# Mutations in a minibinder against GTP pyrophosphokinase

The target is a GTP pyrophosphokinase from Gammaproteobacteria, or possibly one domain of it.

Target sequence: MSQIETALAIALKAHKGQLDKAGVTYILHPLRIMGKMLNDRERVVAILHDVLEDSAYTAKNLLDEGISSEVVDAVQALTKEADAKGNTMSYQDYLIKVKANSLARKVKLADLEDNMDLSRLDTVTEKDLKRCEKYQKAKAFLLS

Starting binder, 64 residues: MNPMQKIRKMIEDAYNDGVPFDPDKFVELAEELVEYIKKQGGEERERMIKEFVESLQRYLVHRK

This is the structural model for those sequences.
Amino acid sequence: MSQIETALAIALKAHKGQLDKAGVTYILHPLRIMGKMLNDRERVVAILHDVLEDSAYTAKNLLDEGISSEVVDAVQALTKEADAKGNTMSYQDYLIKVKANSLARKVKLADLEDNMDLSRLDTVTEKDLKRCEKYQKAKAFLLS
Amino acid sequence: MNPMQKIRKMIEDAYNDGVPFDPDKFVELAEELVEYIKKQGGEERERMIKEFVESLQRYLVHRK
Repeated sequence: MSQIETALAIALKAHKGQLDKAGVTYILHPLRIMGKMLNDRERVVAILHDVLEDSAYTAKNLLDEGISSEVVDAVQALTKEADAKGNTMSYQDYLIKVKANSLARKVKLADLEDNMDLSRLDTVTEKDLKRCEKYQKAKAFLLS
Repeated sequence: MNPMQKIRKMIEDAYNDGVPFDPDKFVELAEELVEYIKKQGGEERERMIKEFVESLQRYLVHRK
């Protein structure tokens, strides 16, 4: 079984019933990002990139299902984590972690591009515009 | 039609004939595809995964 097949099965289960900001099934977001990737490792990371953040799946679960440690490490890098006291790492510290992992960096750049695509929204709010400014800064940092 | 053929038809109908793309139906077909692929031989499994990726690249990434 290819890692893409396994990753698709996991992501469909992990995101079942989840909706994006437009009220559309969330799974389309990782699938669009996967479609932008240039090789199968990047595609698998893209499919799985929010699975640890958005579901009960753990890194051990992914390894047990046959996802390679290289892919799991990249997905972990893409996951915002809380410390033992529940404090979420700063956004800048998160981006530093992402930049340090080559696979994570490539996938995050495509993730930011998808999140900045406002054409899928019926109405663009001020919050949407501020979020895009944040994402533009994040993209510039990752490209630097 | 198998689930991959159904997905391709859904994409073609939306692109060529203006049939609204139904994301919920797409997810149902994707779930069916995953189960269908498990029943296939190794070459057919790899071919169907490649076809799925290519279909997404043409439709979801390049469509405006």

The site on the target is mostly helical, with nonpolar Ile4, Leu8, Leu12, Leu28, Leu31 and Met34 alongside charged Glu5, Lys16, Arg32 and Arg43. The binder meets it with its second and third helices. All structures and effects here are computed predictions, not measurements.

Every mutation is in the binder. Each mutant is built on and compared with the baseline, the best design so far, which at first is the starting sequence.

## K38V

Is predicted binding lower or higher after K38V? Much lower. Lys38, on the binder's second helix, only grazes target Glu5, yet the valine mutant cannot be placed reliably on the target. So slight a contact does not explain the loss, though valine's poorer fit to a helix may contribute.

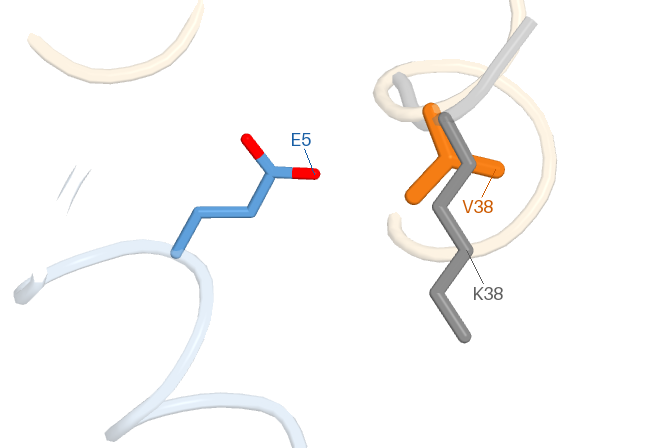
K38V laid onto the baseline pose, with the old side chain gray, the new one orange and target Glu5 blue. Dashes in these pictures mark polar contacts in a single prediction; some don't hold up in repeat predictions, and the text doesn't count them.

## V53F+L56N

Does V53F+L56N damage modelled binding? It does, severely. On the binder's third helix, Val53 rests against target Ile4, Met34 and Arg43, and Leu56 against target Leu31 and Met34. No dependable complex emerges for the mutant. The ring may crowd the site, or asparagine may be too polar for it, but this pair cannot separate the two.

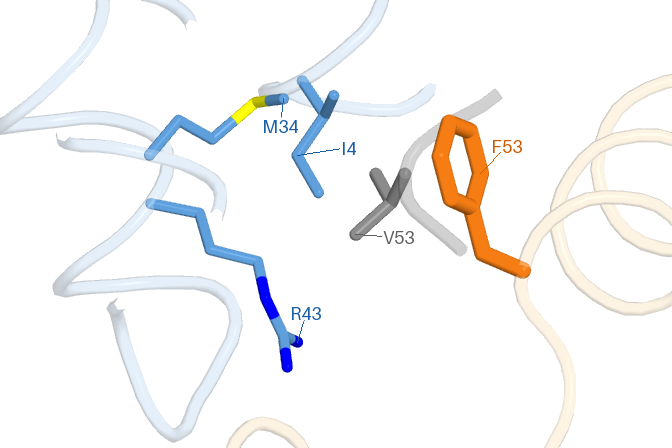
V53F laid onto the baseline pose, with target Ile4, Met34 and Arg43.

## L56M

In what direction, if any, does L56M move computed binding? Upward. Methionine keeps leucine's contacts with target Leu31 and Met34. Elsewhere, binder Phe21 comes against target Leu28, while binder Gln57 loses its hydrogen bond to the backbone of target Gly35. A flexible, unbranched side chain may settle more easily into this patch while keeping it nonpolar. L56M is carried forward in the baseline.

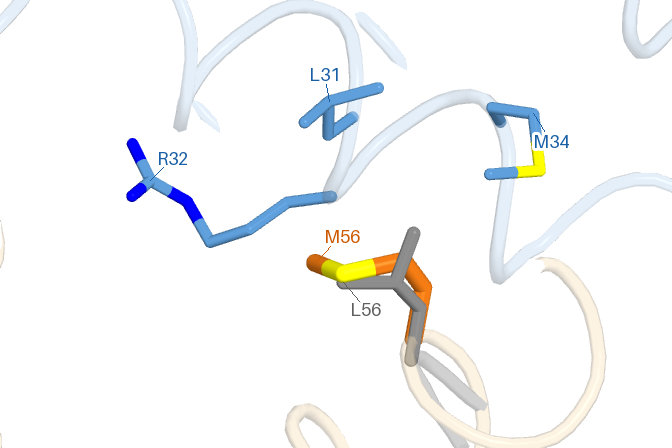
L56M with target Leu31, Arg32 and Met34.

## P23Y+F26V

Up, down or flat: where does predicted binding go after P23Y+F26V? Far down. Early in the binder's second helix, Pro23 touches target Val24 and Leu28, and Phe26 covers target Leu28 and Leu31. The mutant's position is uncertain. Tyrosine may be too bulky, or valine too short to cover the leucines.

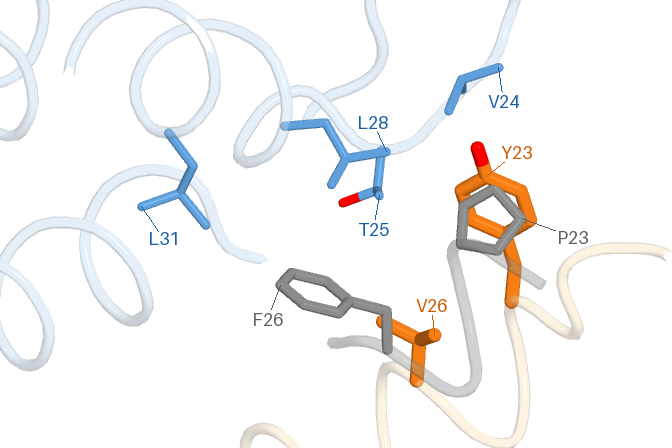
P23Y+F26V laid onto the baseline pose, with target Val24, Thr25, Leu28 and Leu31.

## I49R

Does expected binding fall after I49R? Yes, sharply. Ile49, on the binder's third helix, lies against target Ile4 and Glu5. Arginine trades Ile4 for target Ser2 and forms a salt bridge with Glu5. Meanwhile binder Arg45 loses its own bridge to that glutamate, and binder Val53 also leaves Ile4. The new charge pair seems merely to replace an old one, at the price of nonpolar packing.

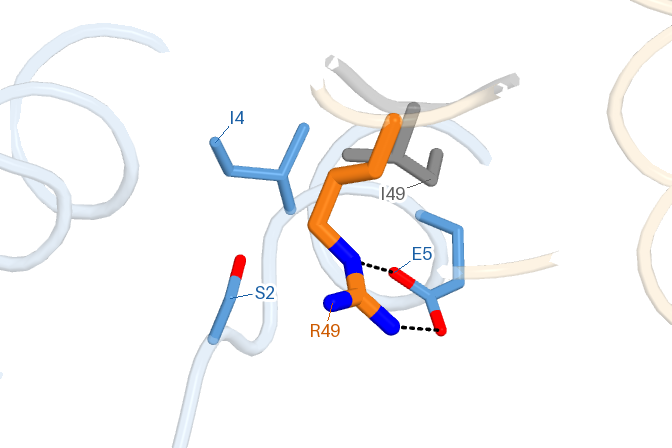
I49R with target Ser2, Ile4 and Glu5.

## I37E+V53R

Is the I37E+V53R mutant predicted to bind more strongly? No, far more weakly, and without a convincing bound arrangement. Ile37, on the binder's second helix, leans on target Glu5, and binder Val53 touches target Ile4, Met34 and Arg43. Each mutation would put a charge beside a like charge, so repulsion at either place could be responsible.

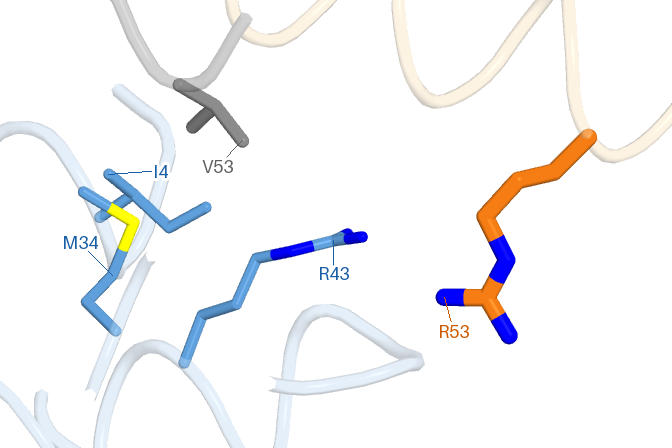
V53R laid onto the baseline pose, with target Ile4, Met34 and Arg43.

## F26R+V27E

Is modelled binding lower or higher after F26R+V27E? Far lower. In the baseline, binder Phe26 covers target Leu28 and Leu31, and binder Val27 meets target Thr25. With both charged, the binder has no reliable placement. Burying charges is probably costly on this uncharged surface, though neither mutation's share is known.

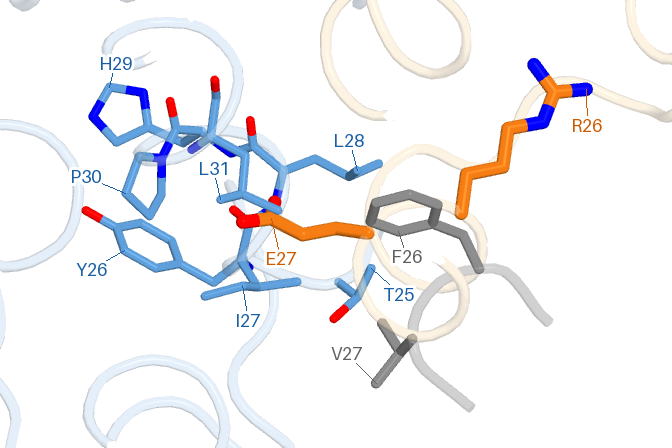
F26R+V27E laid onto the baseline pose, with target residues Thr25 through Leu31.

## F21Y

Does F21Y harm computed binding? It does; binding suffers. Phe21 reaches from a binder loop to target Leu28. Tyrosine keeps that contact, but binder Pro23 loses touch with the same leucine. The added hydroxyl may nudge the loop and loosen the neighbouring packing.

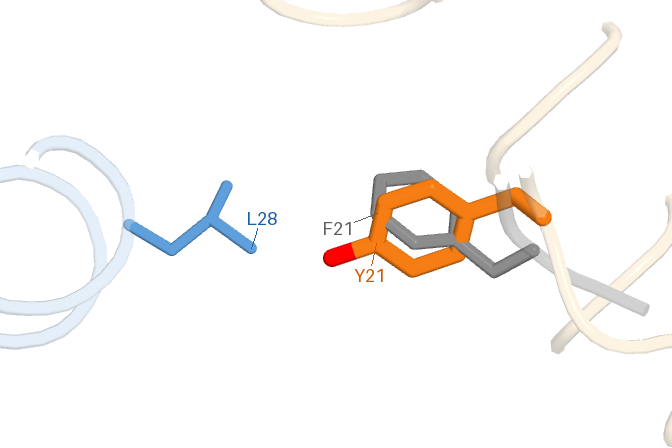
F21Y with target Leu28.

## A30F+I37R

Which way, if any, does A30F+I37R move predicted binding? Steeply downward. On the binder's second helix, Ala30 sits against target Leu12 and Ile37 against target Glu5. The mutant yields no trustworthy complex. Arginine could in principle pair with the glutamate, whereas a ring in alanine's space may force the helices apart, but either mutation could be the cause.

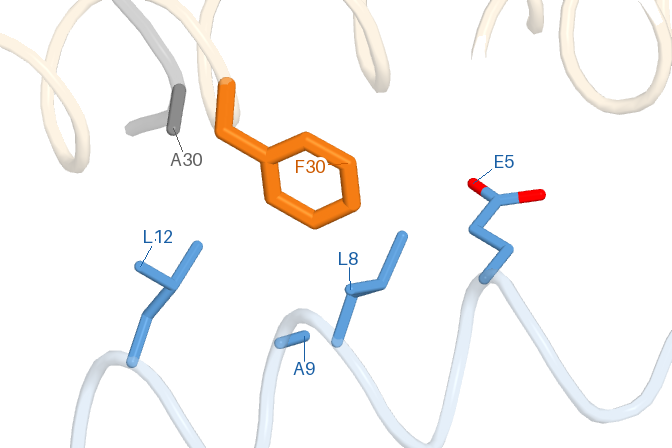
A30F with target Glu5, Leu8, Ala9 and Leu12.

## V34E

Is expected binding up, down or flat after V34E? Down, by a wide margin. Val34, on the binder's second helix, nestles against target Leu8 and Ala9, and with glutamate the docking becomes uncertain. A carboxylate here would probably shed water without finding a partner for its charge.

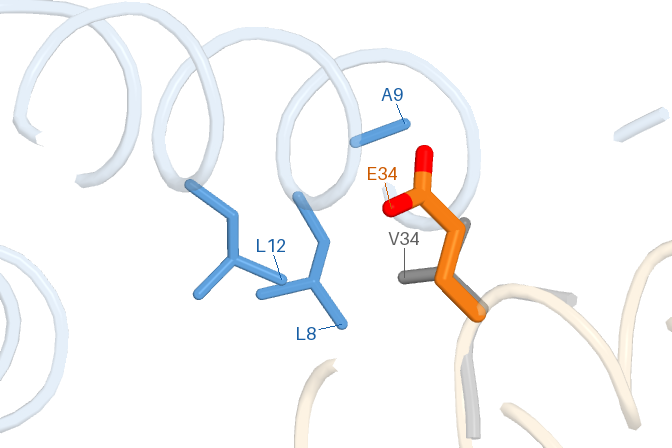
V34E laid onto the baseline pose, with target Leu8, Ala9 and Leu12.

## F21V+Q57T

Does modelled binding drop after F21V+Q57T? Yes, it drops. Binder Val21 still reaches target Leu28, and Thr57 replaces glutamine's packing against target Gly35 with a hydrogen bond to that residue's backbone. Binder Pro23 shifts from target Val24 and Leu28 to Thr25, binder Phe26 gains target Ile27, and binder Tyr59 leaves target Arg32. The new contacts apparently fail to repay the old, whichever mutation drives the shift.

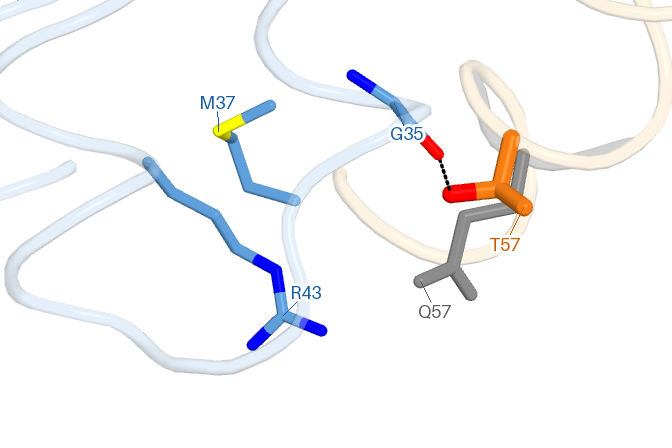
Q57T with target Gly35, Met37 and Arg43.

## A30T+F52M

Is A30T+F52M predicted to strengthen binding? No, it appears to weaken it greatly. Binder Thr30 hardly meets target Leu12, where alanine sat snugly. On the third helix, Phe52 spans target Leu8, Leu31 and Met34, but methionine retains only Leu8. The salt bridge from binder Glu31 to target Lys16 also goes. New hydrogen bonds to the target backbone at Ser2 and Gly35 seem a poor exchange for the contacts this pair gives up.

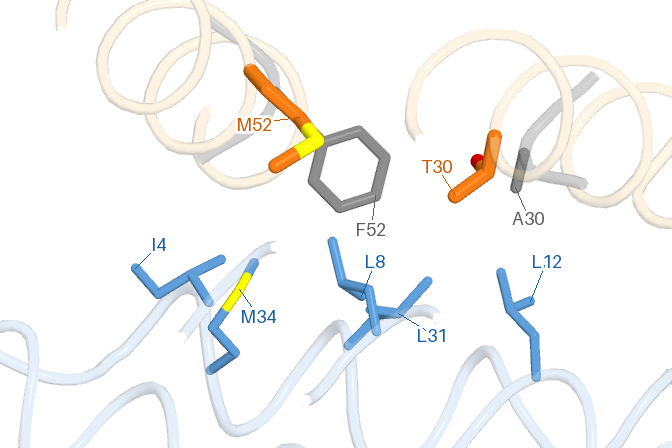
A30T+F52M with target Ile4, Leu8, Leu12, Leu31 and Met34.

## V34F+I49N

Is computed binding lower or higher after V34F+I49N? Much lower, with no well-defined complex. In the baseline, binder Val34 fits against target Leu8 and Ala9, and binder Ile49 against target Ile4 and Glu5. Phenylalanine may overfill the first spot, asparagine may leave the second poorly covered, or both.

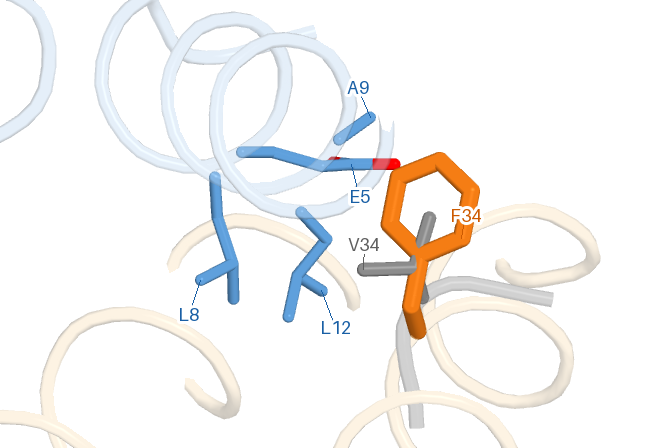
V34F laid onto the baseline pose, with target Glu5, Leu8, Ala9 and Leu12.

## V53F

Does V53F on its own damage predicted binding? It does, badly. The ring touches target Ile4, Met34 and Arg43 just as valine does, and binder Val61 gains target Arg32 and Lys36. However, binder Pro23, Met56 and Tyr59 lose target Leu28, Met34 and Arg32, respectively. Extra bulk seems to unsettle packing along the interface, and may also have contributed to the V53F+L56N result.

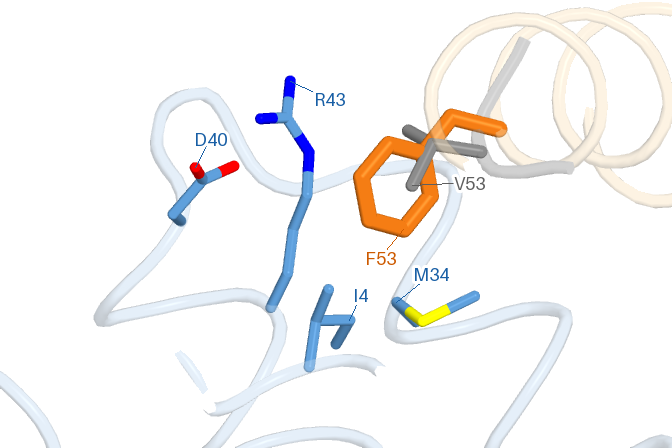
V53F with target Ile4, Met34, Asp40 and Arg43.

## V27N

In what direction, if any, does V27N shift modelled binding? Far downward. Binder Val27 rests on target Thr25, and asparagine hydrogen-bonds to it instead. Binder Pro23 slides from target Val24 and Leu28 onto Thr25, and binder Glu31 loses its salt bridge with target Lys16. Despite some new packing elsewhere, the polar side chain seems to draw the second helix into a poorer position.

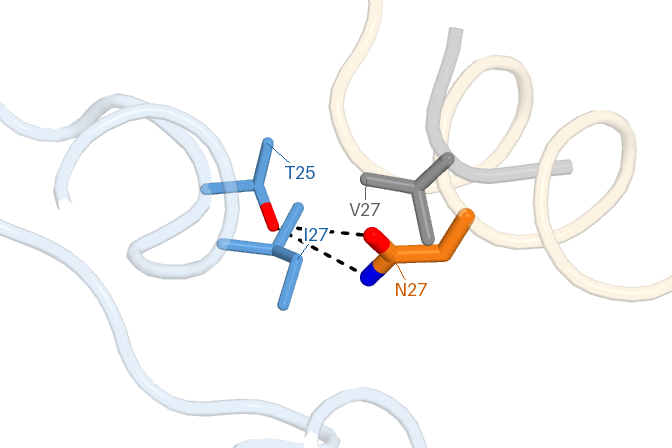
V27N with target Thr25 and Ile27.

## P23T+Q57R

Up, down or flat: what is expected of binding after P23T+Q57R? Down. Binder Thr23 keeps proline's contacts with target Val24 and Leu28, and binder Arg57 stays against target Gly35. Binder Tyr59 parts from target Arg32, but the contacts explain little. Losing proline's rigidity may matter, as may adding positive charge near basic target residues.

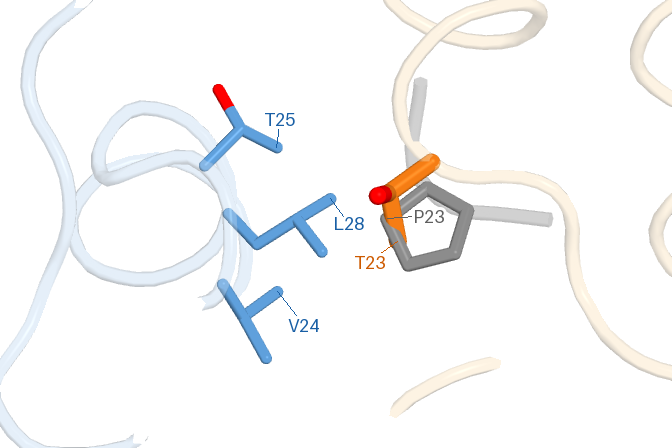
P23T with target Val24, Thr25 and Leu28.

## Q57N

Does predicted binding go down after Q57N? No, it stays about level. The shorter amide still touches target Gly35 and adds a hydrogen bond to its backbone. Binder Val61 picks up target Arg32, Gly35 and Lys36 as binder Tyr59 and Leu60 give up corresponding contacts. The exchange looks even, and the baseline keeps Gln57.

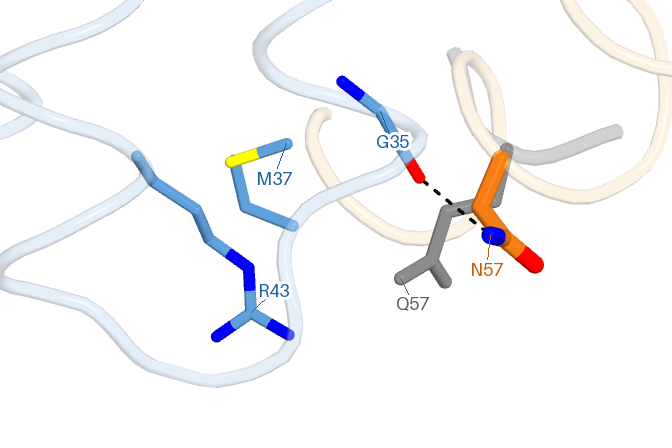
Q57N with target Gly35, Met37 and Arg43.

## I11L+I37L

Is the I11L+I37L mutant predicted to bind more strongly? Yes, it appears to. Position 11, on the binder's first helix, has no consistent target contact before or after, and binder Leu37 leans on target Glu5 as isoleucine did. Binder Val61 takes over contacts from Tyr59 and Leu60, but it does so in Q57N too, so the contacts do not explain the gain. Leucine suits helices better than isoleucine and may steady the binder at either position. Both mutations join the baseline.

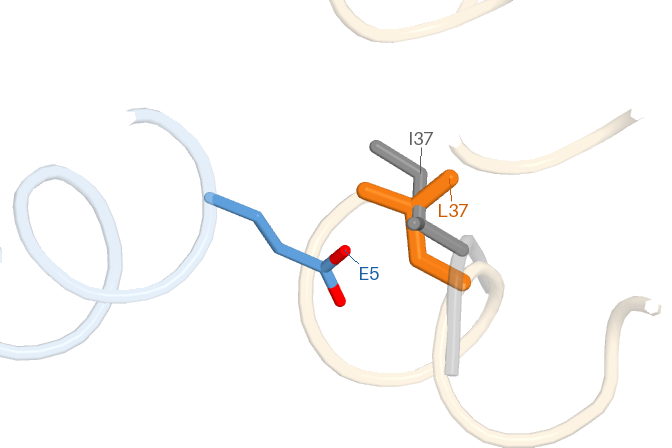
I37L with target Glu5.

## F52E+V53T

Is computed binding lower or higher after F52E+V53T? Far lower, and the binder's placement is unresolved. In the baseline, binder Phe52 and Val53 together cover target Ile4, Leu8, Leu31, Met34 and Arg43. A charge and a hydroxyl probably suit this mostly oily patch poorly, although their separate effects are unknown.

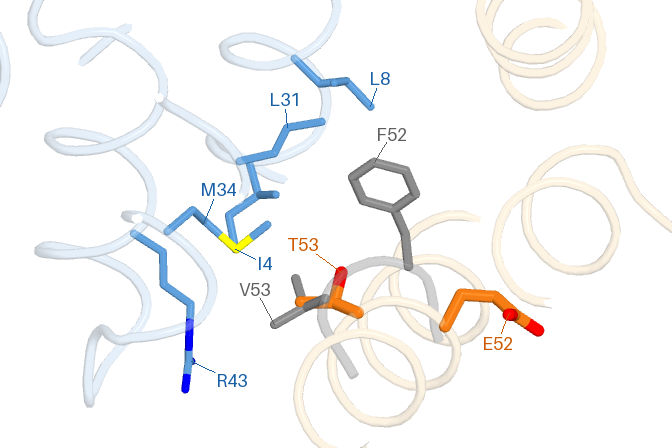
F52E+V53T laid onto the baseline pose, with target Ile4, Leu8, Leu31, Met34 and Arg43.

## The resulting design

The best design in the series is I11L+I37L+L56M. It is predicted to bind far better than the starting sequence, and its interface is modelled with confidence.

Its sequence: MNPMQKIRKMLEDAYNDGVPFDPDKFVELAEELVEYLKKQGGEERERMIKEFVESMQRYLVHRK

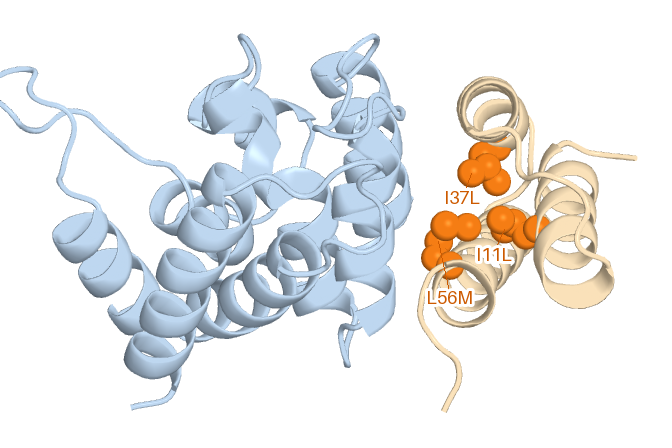
The whole complex, with the target pale blue, the binder pale orange and the side chains changed by I11L+I37L+L56M as orange spheres.

## What this target wants from a binder

The predictions favor a closely fitted nonpolar face. On the binder's second helix, that means aromatic Phe26 over target Leu28 and Leu31, Val27 against target Thr25, small Ala30 against target Leu12, and compact Val34 against target Leu8 and Ala9. On the third helix, Ile49, aromatic Phe52, small Val53 and flexible Met56 cover target Ile4, Leu8, Leu31 and Met34. Single mutations support the preferences at binder positions 27, 34, 49, 53 and 56, while those at 26, 30 and 52 rest on paired changes.

Around this core, the favored binder keeps Phe21 and Pro23 near target Leu28, with salt bridges from Glu31 to target Lys16 and from Arg45 to target Glu5. Lysine is preferred to valine at binder position 38, leucines at 11 and 37 are favored as a pair, and either glutamine or asparagine serves at 57.

The predictions argue against charged or polar side chains within the nonpolar face, and against a large ring at binder position 53. They also discourage adding a hydrogen bond or salt bridge when it comes at the cost of existing packing.